Student: Our target is the FAD assembly factor SdhE, a small bacterial protein: MEHDLIVNHLTKLHWACRRGMLELDVLLGNFLKEAYPGLPVEEKKIFVELLECADTDLFAWLLGQEKPAEGKFAKITEAIRCHAQSRVQL
The starting binder is an antibody Fv, VH then VL: VH: EVQLVESGGGLVQPGGSLRLSCEASEIPMWGNDMNWVRQAPGKGLEWVSIIWVLLPNTYADSVKGRFTISRDNSKNTMYLQMNSLRAEDTAVYYCARQETFHAIDFWGQGTLVTVSS VL: QSVLTQPPSVSAAPGQKVTISCSGSSSNIDDYYVSWYQQLPGTAPKLLIYDSSKRPSGIPDRFSGSKSGTSATLGITGLQTGDEADYYCGTFDLSTLKWVFGGGTKLTVL

Predicted structure:
């Protein structure tokens, strides 16, 4: 029997990036498609853990001005924000 | 219940300008992504613009550079400033909101813009 | 030019079943949720189906939606004359940050 790590289960991750807010769908969905494949495995695991957080926390960290209380999310949330900013060049 | 009421439509000559307004009730404007969608007479729906909570505003290619979406949260109102109007801009303009259904779940009744000599 | 392709018209008798197709691409229908909108003559569009297959409160279960790959389908059973309307599919393109719609399908109930 074959077992897949969640970090490699792209269909499950795809739909886990669909939240209750369109702006979160934009940030998480485009990050998963465009940046996540290039992450080290340890950062992929942190991203998967981030997806377990509530939408209100994700909104505050990714679209608002609050930093995550847990230090392990600081790098990945900054990476997602930076990716979103680099995409909106025009 | 949530209501979206558009106003500011009318007859205008090519090259002219209009500002459309959309007043929302029962929800704060600042907390929602808001859209303009238009429909030319006898034609289908065409998305025009979205104003995001935090992202830079996005426009359809056909209106980019001519139209500006904005909002005034103190008046709970969204605007569409339309400049350099063309005959093909003639349409009913709907104010529309996306929130919880991964879809545009609330639509106003529309305001008609006619661009003609 | 609509990004999503729908048949221009469909028709069937009262009590019959009809389906309306919506064709897109891997960047839209396959990537995000599909919604369907009903537009009765002289009125604004109304959300009919969301999340590709779910109905808002007040929409009868004779309306159904599905999608597979780059295509979506609206099904209507037990057709009534009040179902004569234009029907639009829609989705969001996350890469270009735009809502996209089909060209619309006029349903005639004979």
């Amino acid at each position: 029997m074959e077992h897949d790590l969640i970090v490699n289960h792209l269909t499950k991750l795809h739909w886990a990036c669909r939240r209750g807010m369109l702006e979160l769908d934009v940030l998480l969905g485009n990050f998963l498609k465009e940046a996540y494949p290039g992450l080290p495995v340890e950062e992929k695991k942190i991203f998967v853990e981030l997806l377990e957080c509530a939408d209100t926390d994700l909104f505050a960290w990714l679209l608002g001005q609050e930093k995550p209380a847990e230090g392990k999310f600081a790098k990945i949330t900054e990476a997602i924000r930076c990716h979103a900013q680099s995409r909106v060049q025009l | 219940e949530v209501q979206l009421v558009e106003s500011g439509g009318g007859l205008v000559q090519p090259g002219g300008s209009l500002r459309l307004s959309c007043e929302a009730s029962e929800i704060p404007m600042w907390g929602n992504d808001m859209n303009w969608v238009r429909q030319a007479p006898g034609k289908g729906l065409e998305w025009v613009s979205i104003i995001w909570v935090l992202l830079p505003n996005t426009y359809a290619d056909s209106v980019k550079g001519r139209f500006t979406i904005s909002r005034d949260n103190s008046k709970n109102t969204m605007y569409l400033q339309m400049n350099s109007l063309r005959a093909e801009d003639t349409a009913v303009y709907y104010c529309a909101r996306q929130e919880t259904f991964h879809a545009i779940d609330f639509w106003g009744q529309g305001t008609l813009v006619t661009v003609s000599s | 030019q609509s990004v999503l392709t729908q048949p221009p018209s469909v028709s069937a008798a009262p009590g019959q079943k009809v389906t309306i197709s919506c064709s897109g691409s891997s960047s839209n229908i396959d990537d995000y949720y599909v919604s369907w909108y009903q537009q009765l003559p002289g009125t604004a569009p109304k959300l009919l189906i969301y999340d590709s297959s779910k109905r808002p409160s007040g929409i009868p279960d004779r309306f159904s939606g599905s999608k597979s790959g780059t295509s979506a389908t609206l099904g209507i059973t037990g057709l009534q004359t009040g179902d004569e309307a234009d029907y639009y599919c829609g989705t969001f393109d996350l890469s270009t940050l735009k809502w996209v719609f089909g060209g619309g399908t006029k349903l005639t109930v004979l």
Where does it sit on the target?

Tutor: On a mostly helical face. Target residues H14, L22, E23, D25, V26, L27, N30, F59, L63, R87 and V88 lie in helices, and R18, R19, G20 and M21 in loops. So the site mixes oily patches with charges of both signs. VH reaches it through all three CDRs, VL mainly through CDR-L1 and CDR-L3. Binder numbering simply counts along each chain. Structures and binding effects alike are computed, not measured, and may be wrong.

Student: Start with VH L54S, in CDR-H2. Would it help or hurt the interaction with the target?

Tutor: Help, by prediction: binding improves, and this candidate becomes the incumbent. L54 packs against the target's F59 and L63, and its backbone hydrogen-bonds to E23. S54 keeps the backbone bond and the L63 contact but loses F59. The contacts alone don't explain a gain, though a small polar side chain may suit the neighborhood of charged E23.

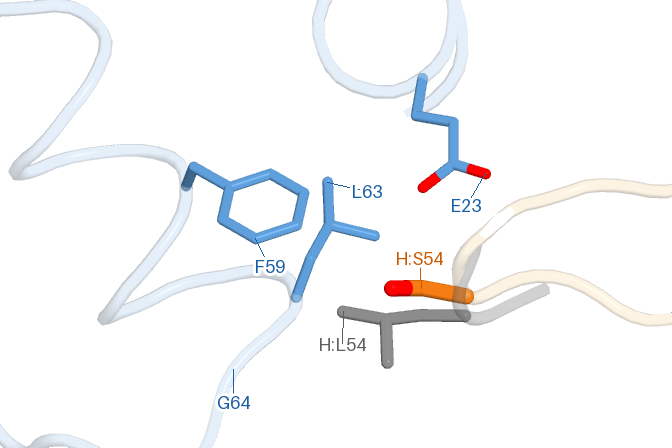
Close-up of VH L54S (old side chain gray, new one orange) with target residues E23, F59, L63 and G64 in blue. Here and below, any dashes link polar atoms that lie close in one sampled model; only those that persist from model to model count as bonds in the text.

Student: Thinking about VH L55S + VL D31S + VL L94F for the binder, in CDR-H2, CDR-L1 and CDR-L3. Worth it?

Tutor: Probably not; a large drop in binding is predicted, so L54S stays the incumbent. L55 packs on the target's E23, V26, L27 and L63. VL D31 pairs with R18 and contacts H14, while L94 packs on D25 and V26 and hydrogen-bonds to N30 through its backbone. The model can't place the new side chains reliably. One likely cost is charge: serine at VL 31 can't form a salt bridge with R18. The three effects can't be separated.

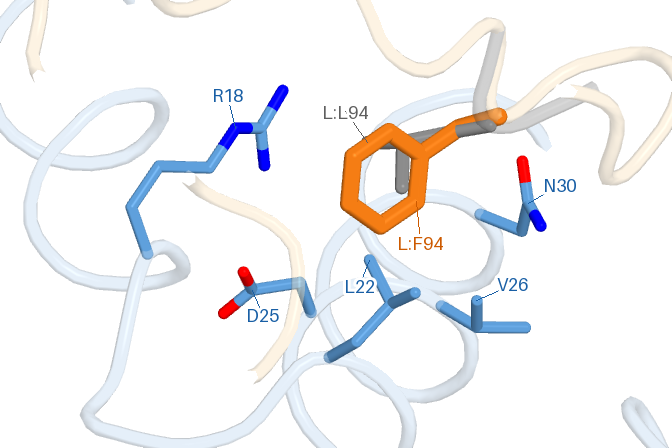
Close-up of VL L94F, laid onto the earlier design's pose, with target residues R18, L22, D25, V26 and N30.

Student: True or false: with VH L55M + VL L94R + VL W99A, the last two in CDR-L3, the binder no longer binds the target as well as the incumbent.

Tutor: True; it is predicted to bind far less well, and nothing is carried forward. M55 still packs on the target's E23 and V26 but loses L27 and L63. R94 keeps L94's contacts and adds hydrogen bonds to H14 and the backbone of D25. W99 made only a slight contact with L22, and A99 makes none. Elsewhere, VL D31 loses its salt bridge with R18 and its backbone bond to H14. Perhaps the new bonds don't repay those losses, but no single substitution can be blamed.

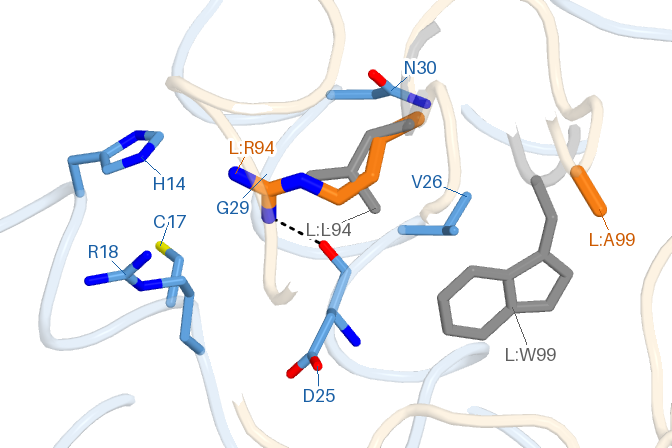
Close-up of VL L94R and W99A with target residues H14, C17, R18, D25, V26, G29 and N30.

Student: Does VH D33Y + VH F101K + VL Y33I strengthen the binding of the binder to the target? They sit in CDR-H1, CDR-H3 and CDR-L1.

Tutor: Yes, stronger binding is predicted, and all three join L54S in the new incumbent. VH D33 sits close to the target's E23, negative beside negative. Y33 instead hydrogen-bonds to E23 and to the backbone of L22, and packs on both. F101 packs on G20, whereas K101 forms a salt bridge with D25, bonds to the backbone of R19 and packs on M21 and L22. VL Y33 gives up contacts with W15 and R18, and I33 makes no steady ones. Better-matched charges in VH probably help, but the three shares remain unknown.

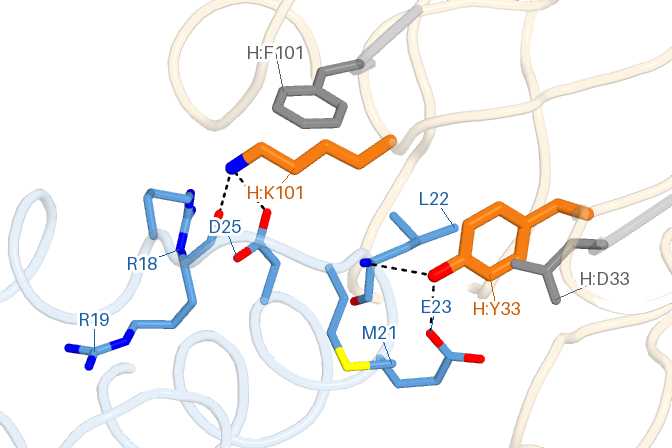
Close-up of VH F101K and D33Y, the old binder laid onto the new pose, with target residues R18, R19, M21, L22, E23 and D25.

Student: Now VH L55A by itself. Would it help or hurt the interaction with the target?

Tutor: Hurt, and badly, according to the prediction; the incumbent stands. L55 now packs mainly on the target's E23, and A55 hardly reaches it. Alanine's smaller side chain offers less surface to bury, which probably matters, though one weakened contact seems a thin explanation for so large a drop.

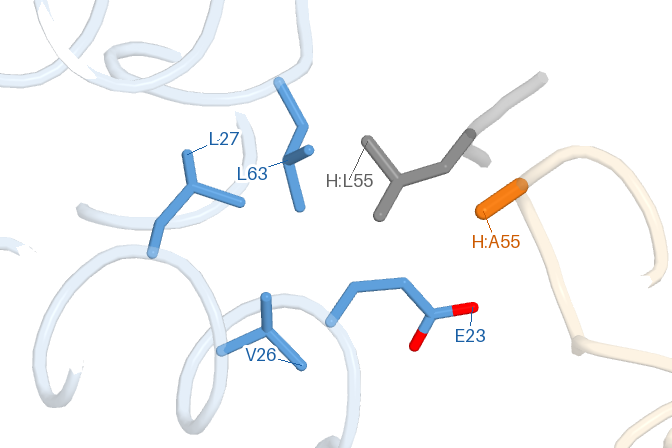
Close-up of VH L55A with target residues E23, V26, L27 and L63.

Student: Thinking about VL Y32Q, in CDR-L1, for the binder. Worth it?

Tutor: Probably not; binding is predicted to fall a long way, so Y32 stays. It packs on the target's R18, L22 and D25 and hydrogen-bonds to D25. Q32 only grazes R18. VH K101 also loses its contacts with R19, M21 and L22, while VH H102 picks up a hydrogen bond to D25. The likely reason is that glutamine lacks the aromatic ring that covers this patch.

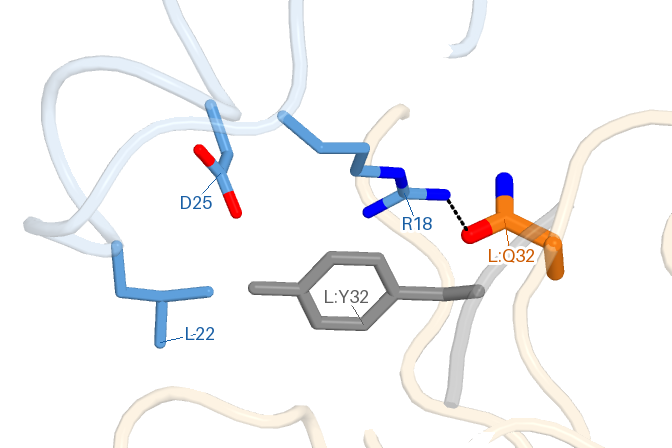
Close-up of VL Y32Q with target residues R18, L22 and D25.

Student: True or false: with VH V53P + VL D31F + VL L97V, in CDR-H2, CDR-L1 and CDR-L3, the binder no longer binds the target as well as the incumbent.

Tutor: False; it is predicted to bind about as well. With no gain, the incumbent is kept. P53 loses V53's backbone bond to the target's E23. F31 keeps a backbone bond to R18 but gives up the salt bridges with R18 and K33 and the bonds to H14. V97 touches V26 more lightly than L97 does. VH S54 also loses its E23 contacts, while VH L55 gains packing on V26. On contacts alone I'd expect a loss, so the even result is unexplained.

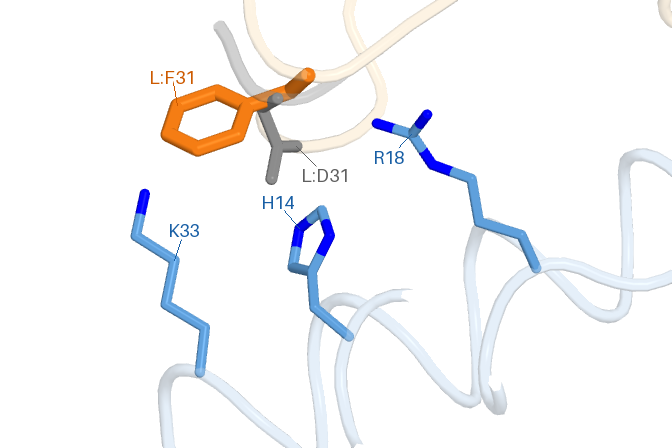
Close-up of VL D31F with target residues H14, R18 and K33.

Student: Does VL D31Y + F92R + L94P, one change in CDR-L1 and two in CDR-L3, strengthen the binding of the binder to the target?

Tutor: No, binding is predicted to get much weaker, and the candidate is dropped. D31 contacts the target's H14, R18 and K33, F92 packs on L22, and L94 packs on D25 and V26 with a backbone bond to N30. No trustworthy placement emerges for the replacements. Putting a charged arginine where F92 meets oily L22 is a plausible problem, but the other two changes may matter as much.

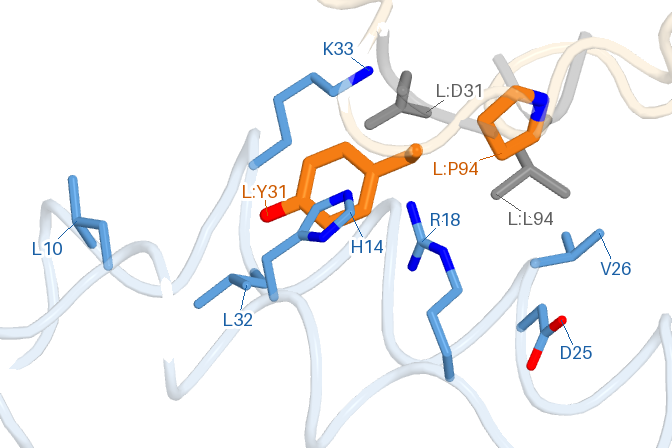
Close-up of VL D31Y and L94P, laid onto the earlier design's pose, with target residues L10, H14, R18, D25, V26, L32 and K33.

Student: Would VH Y33G + VH L55R + VL L97F, in CDR-H1, CDR-H2 and CDR-L3, help or hurt the interaction with the target?

Tutor: Hurt; the predicted loss is large, and the incumbent is unchanged. VH Y33 bonds to the target's E23 and the backbone of L22, L55 packs on E23, and VL L97 packs on V26. The new contacts can't be read with any confidence. Glycine has no side chain to replace what Y33 does, which may be part of the cost.

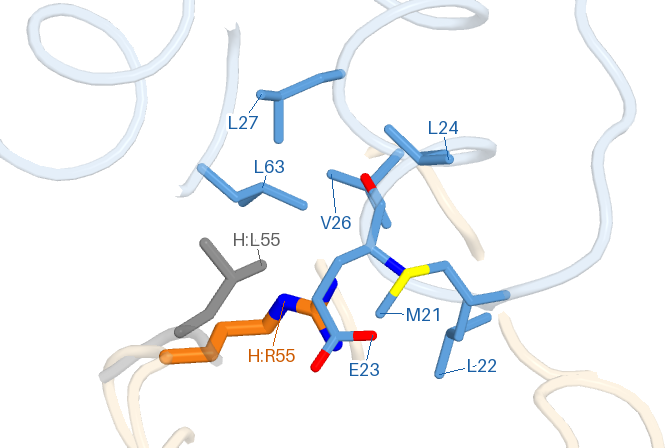
Close-up of VH L55R, laid onto the earlier design's pose, with target residues M21, L22, E23, L24, V26, L27 and L63.

Student: Thinking about VL N28D for the binder, at a CDR-L1 residue with no steady target contact. Worth it?

Tutor: Probably not; a large fall in binding is predicted, so N28 is retained. D28 does gain a salt bridge with the target's K33. But nearby VL D31 loses its bonds to H14 and its salt bridge with R18. A second negative charge in the same loop may disturb D31.

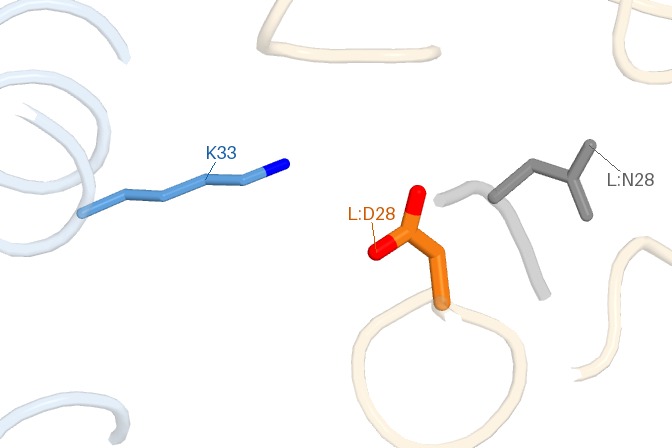
Close-up of VL N28D, the old binder laid onto the new pose, with target residue K33.

Student: True or false: with VH Y33N + VL D31N + VL S95M, in CDR-H1, CDR-L1 and CDR-L3, the binder no longer binds the target as well as the incumbent.

Tutor: True; it is predicted to bind far less well, and the incumbent holds. The candidate puts at risk VH Y33's bonds to the target's L22 and E23, VL D31's charge pairing with R18 and K33, and S95's backbone bond to R87. Its own contacts can't be modelled reliably. Asparagine is uncharged, so losing D31's salt bridges is one likely factor among three changes.

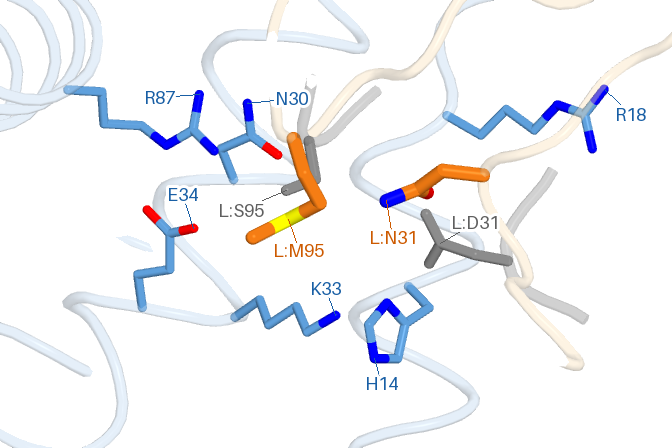
Close-up of VL D31N and S95M with target residues H14, R18, N30, K33, E34 and R87.

Student: Does VL D31G, alone this time, strengthen the binding of the binder to the target?

Tutor: No, binding is predicted to weaken greatly, so D31 remains. G31 keeps none of D31's steady contacts with the target's H14, R18 and K33. VL Y32 also loses its packing on R18 and L22, and VH S54 its packing on E23. With nothing else changed, the fall belongs to this substitution, probably because glycine has neither charge nor side chain.

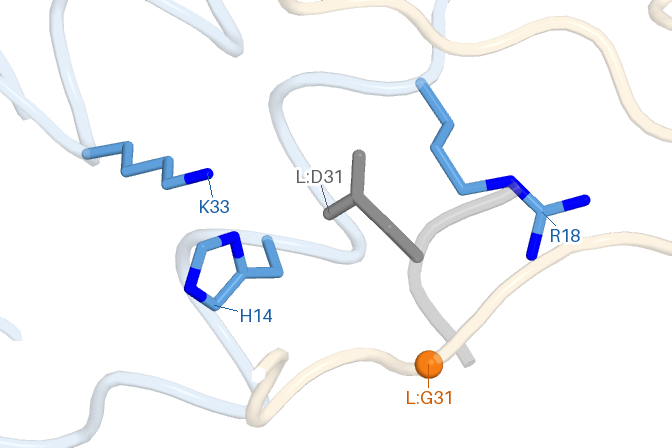
Close-up of VL D31G with target residues H14, R18 and K33.

Student: Would VH V53P + VL Y32N + VL L97V help or hurt the interaction with the target?

Tutor: Hurt, with a large predicted loss; none of it is kept. V53P and L97V appeared earlier beside D31F without a net change, so suspicion falls on Y32N, though this isn't a clean test. N32 just brushes the target's R18, losing L22 and D25; like glutamine, it has no aromatic ring. VH L55 and P56 gain packing on V26 and V88, evidently not enough to compensate.

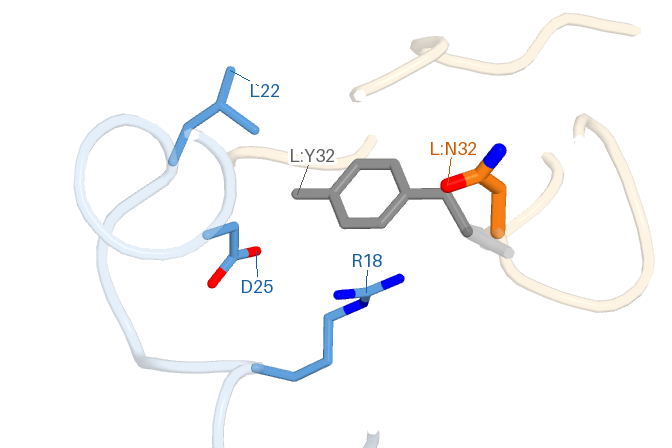
Close-up of VL Y32N with target residues R18, L22 and D25.

Student: Thinking about VL D31N + Y32F + L94I for the binder. Worth it?

Tutor: Probably not; binding is predicted to drop sharply, and the incumbent stays. The whole pose shifts. N31 loses D31's salt bridges, F32 makes no steady contact, and I94 keeps the target's V26 and N30, swapping D25 for G29. Phenylalanine has a ring but no hydroxyl to bond with D25, which may contribute. The shift and the three changes prevent a firmer account.

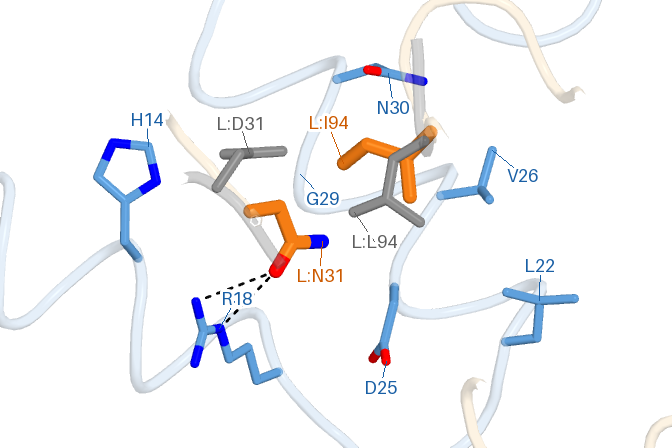
Close-up of VL L94I and D31N with target residues H14, R18, L22, D25, V26, G29 and N30.

Student: True or false: with VH W52F + VH V53P + VL L97V, two changes in CDR-H2 and one in CDR-L3, the binder no longer binds the target as well as the incumbent.

Tutor: False; it is predicted to bind better, and all three substitutions are carried forward. F52 keeps W52's packing on the target's L22 but loses E23 and V26. P53 loses the backbone bond to E23, and V97 still packs on V26. Meanwhile VH L55 gains V26 and P56 gains V88. Those extra oily contacts may outweigh the lost bonds, but the gain belongs to the set.

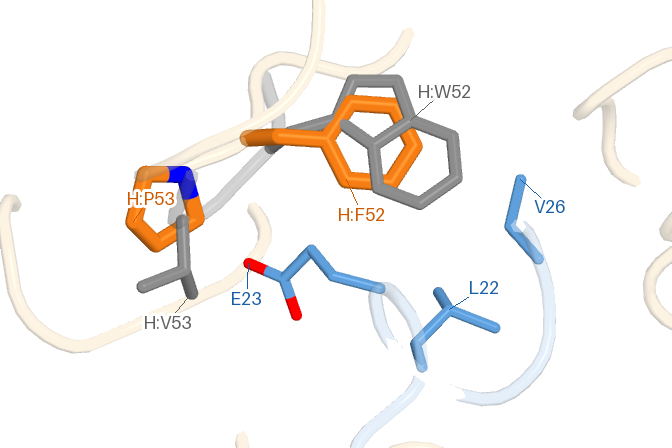
Close-up of VH W52F and V53P with target residues L22, E23 and V26.

Student: Does VH D105L + VL D30E + VL D31F, in CDR-H3 and CDR-L1, strengthen the binding of the binder to the target?

Tutor: No, binding is predicted to get weaker, so the incumbent remains. VH 105 has no steady contact before or after, and E30 only skims the target's W15. F31 packs on T11 and H14 and keeps the backbone bond to R18, but loses D31's salt bridge there and its hydrogen bond to H14. Losing that charge is a likely cost, though not an isolated one.

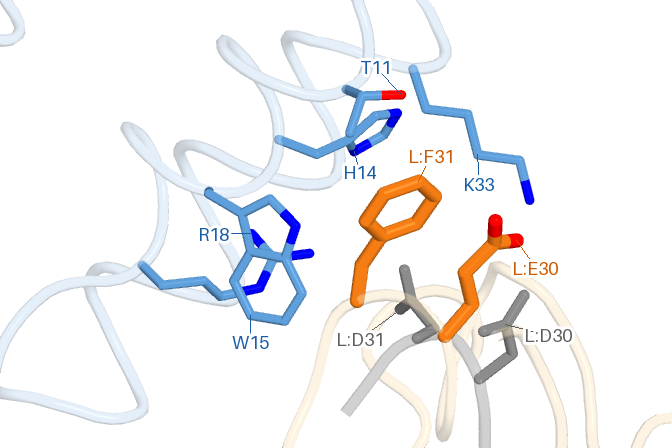
Close-up of VL D31F and D30E with target residues T11, H14, W15, R18 and K33.

Student: Would VL N28D help or hurt the interaction with the target, now that the incumbent is different?

Tutor: Hurt; binding is again predicted to fall, clearly but less steeply than before. N28 stays. D28 finds no salt bridge this time and merely brushes the target's H14. D31 loses its hydrogen bond to H14, and Y32 its packing on R18 and L22. Added negative charge beside D31 remains a reasonable suspicion.

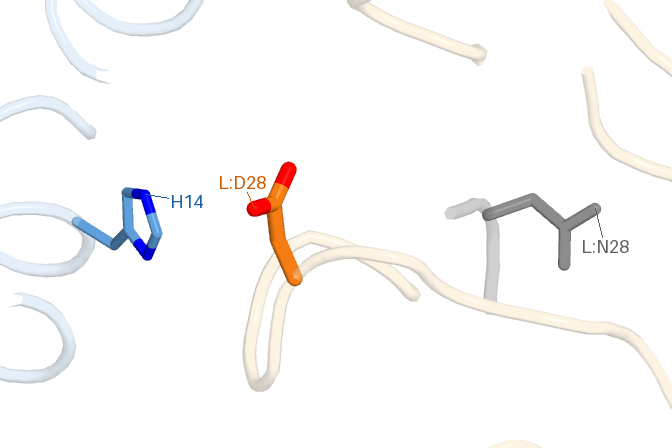
Close-up of VL N28D, the old binder laid onto the new pose, with target residue H14.

Student: Thinking about VH Y33H + VH K101N + VL D31Y for the binder. Worth it?

Tutor: Probably not; a large loss of binding is predicted, and the candidate is rejected. H33 keeps its contacts with the target's E23 and L22 except the bond to L22's backbone. N101 only brushes G20, losing R19, M21, L22 and D25. Y31 packs on H14 and bonds to the backbone of G29, but R18 is lost. Two salt bridges vanish because neither asparagine nor tyrosine carries the needed charge, a likely reason for much of the fall.

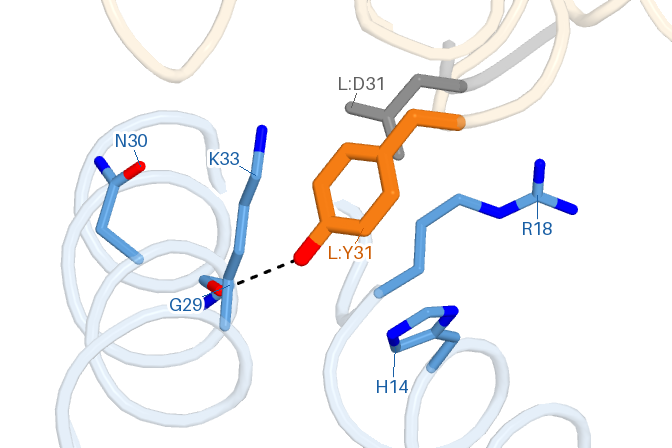
Close-up of VL D31Y with target residues H14, R18, G29, N30 and K33.

Student: So which design comes out best overall?

Tutor: The incumbent carrying VH D33Y, W52F, L54S, V53P and F101K with VL Y33I and L97V. It is predicted to bind far better than the start.
Final design, VH then VL: VH: EVQLVESGGGLVQPGGSLRLSCEASEIPMWGNYMNWVRQAPGKGLEWVSIIFPSLPNTYADSVKGRFTISRDNSKNTMYLQMNSLRAEDTAVYYCARQETKHAIDFWGQGTLVTVSS VL: QSVLTQPPSVSAAPGQKVTISCSGSSSNIDDYIVSWYQQLPGTAPKLLIYDSSKRPSGIPDRFSGSKSGTSATLGITGLQTGDEADYYCGTFDLSTVKWVFGGGTKLTVL

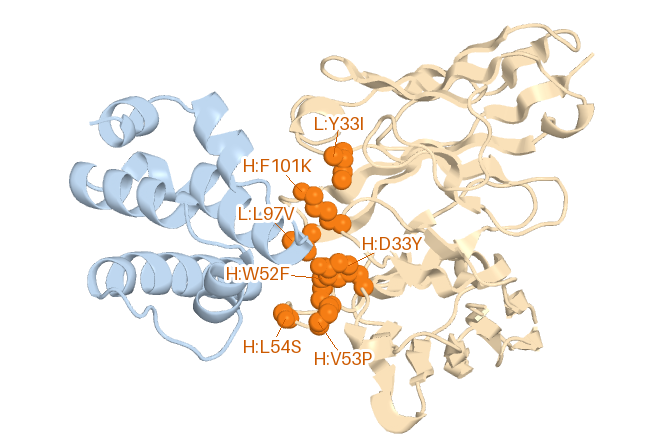
The whole final complex, target pale blue and binder pale orange, with side chains that differ from the start shown as orange spheres.

Student: What does this target want from a binder?

Tutor: The predictions favor matching its charges and covering the oily surface between them. At VL 31, keep aspartate for R18 and H14: glycine alone costs a lot, and serine, asparagine and tyrosine appear only in losing sets. Phenylalanine breaks even once and loses once, both times in company. At VL 32, keep tyrosine, with both ring and hydroxyl, for R18, L22 and D25; glutamine alone fails badly, and asparagine and phenylalanine fail in sets.

At VH 55, keep leucine against E23 and V26. Alanine alone is costly, and serine, methionine and arginine fare no better in combinations. VH 54 favors small, polar serine. Tyrosine at VH 33, facing E23 and L22, and lysine at VH 101, facing D25, look well suited, but they arrived together. Phenylalanine at VH 52, proline at VH 53 and valine at VL 97 are likewise supported as a set.

In CDR-L3, leucine at VL 94 is the safer choice, since all four replacements tried sit in losing sets; F92 and S95 have weaker evidence of the same kind. Avoid aspartate at VL 28, which hurts on its own in both backgrounds, even when it gains a salt bridge. A new contact is worth little if it unsettles D31 or Y32 next door.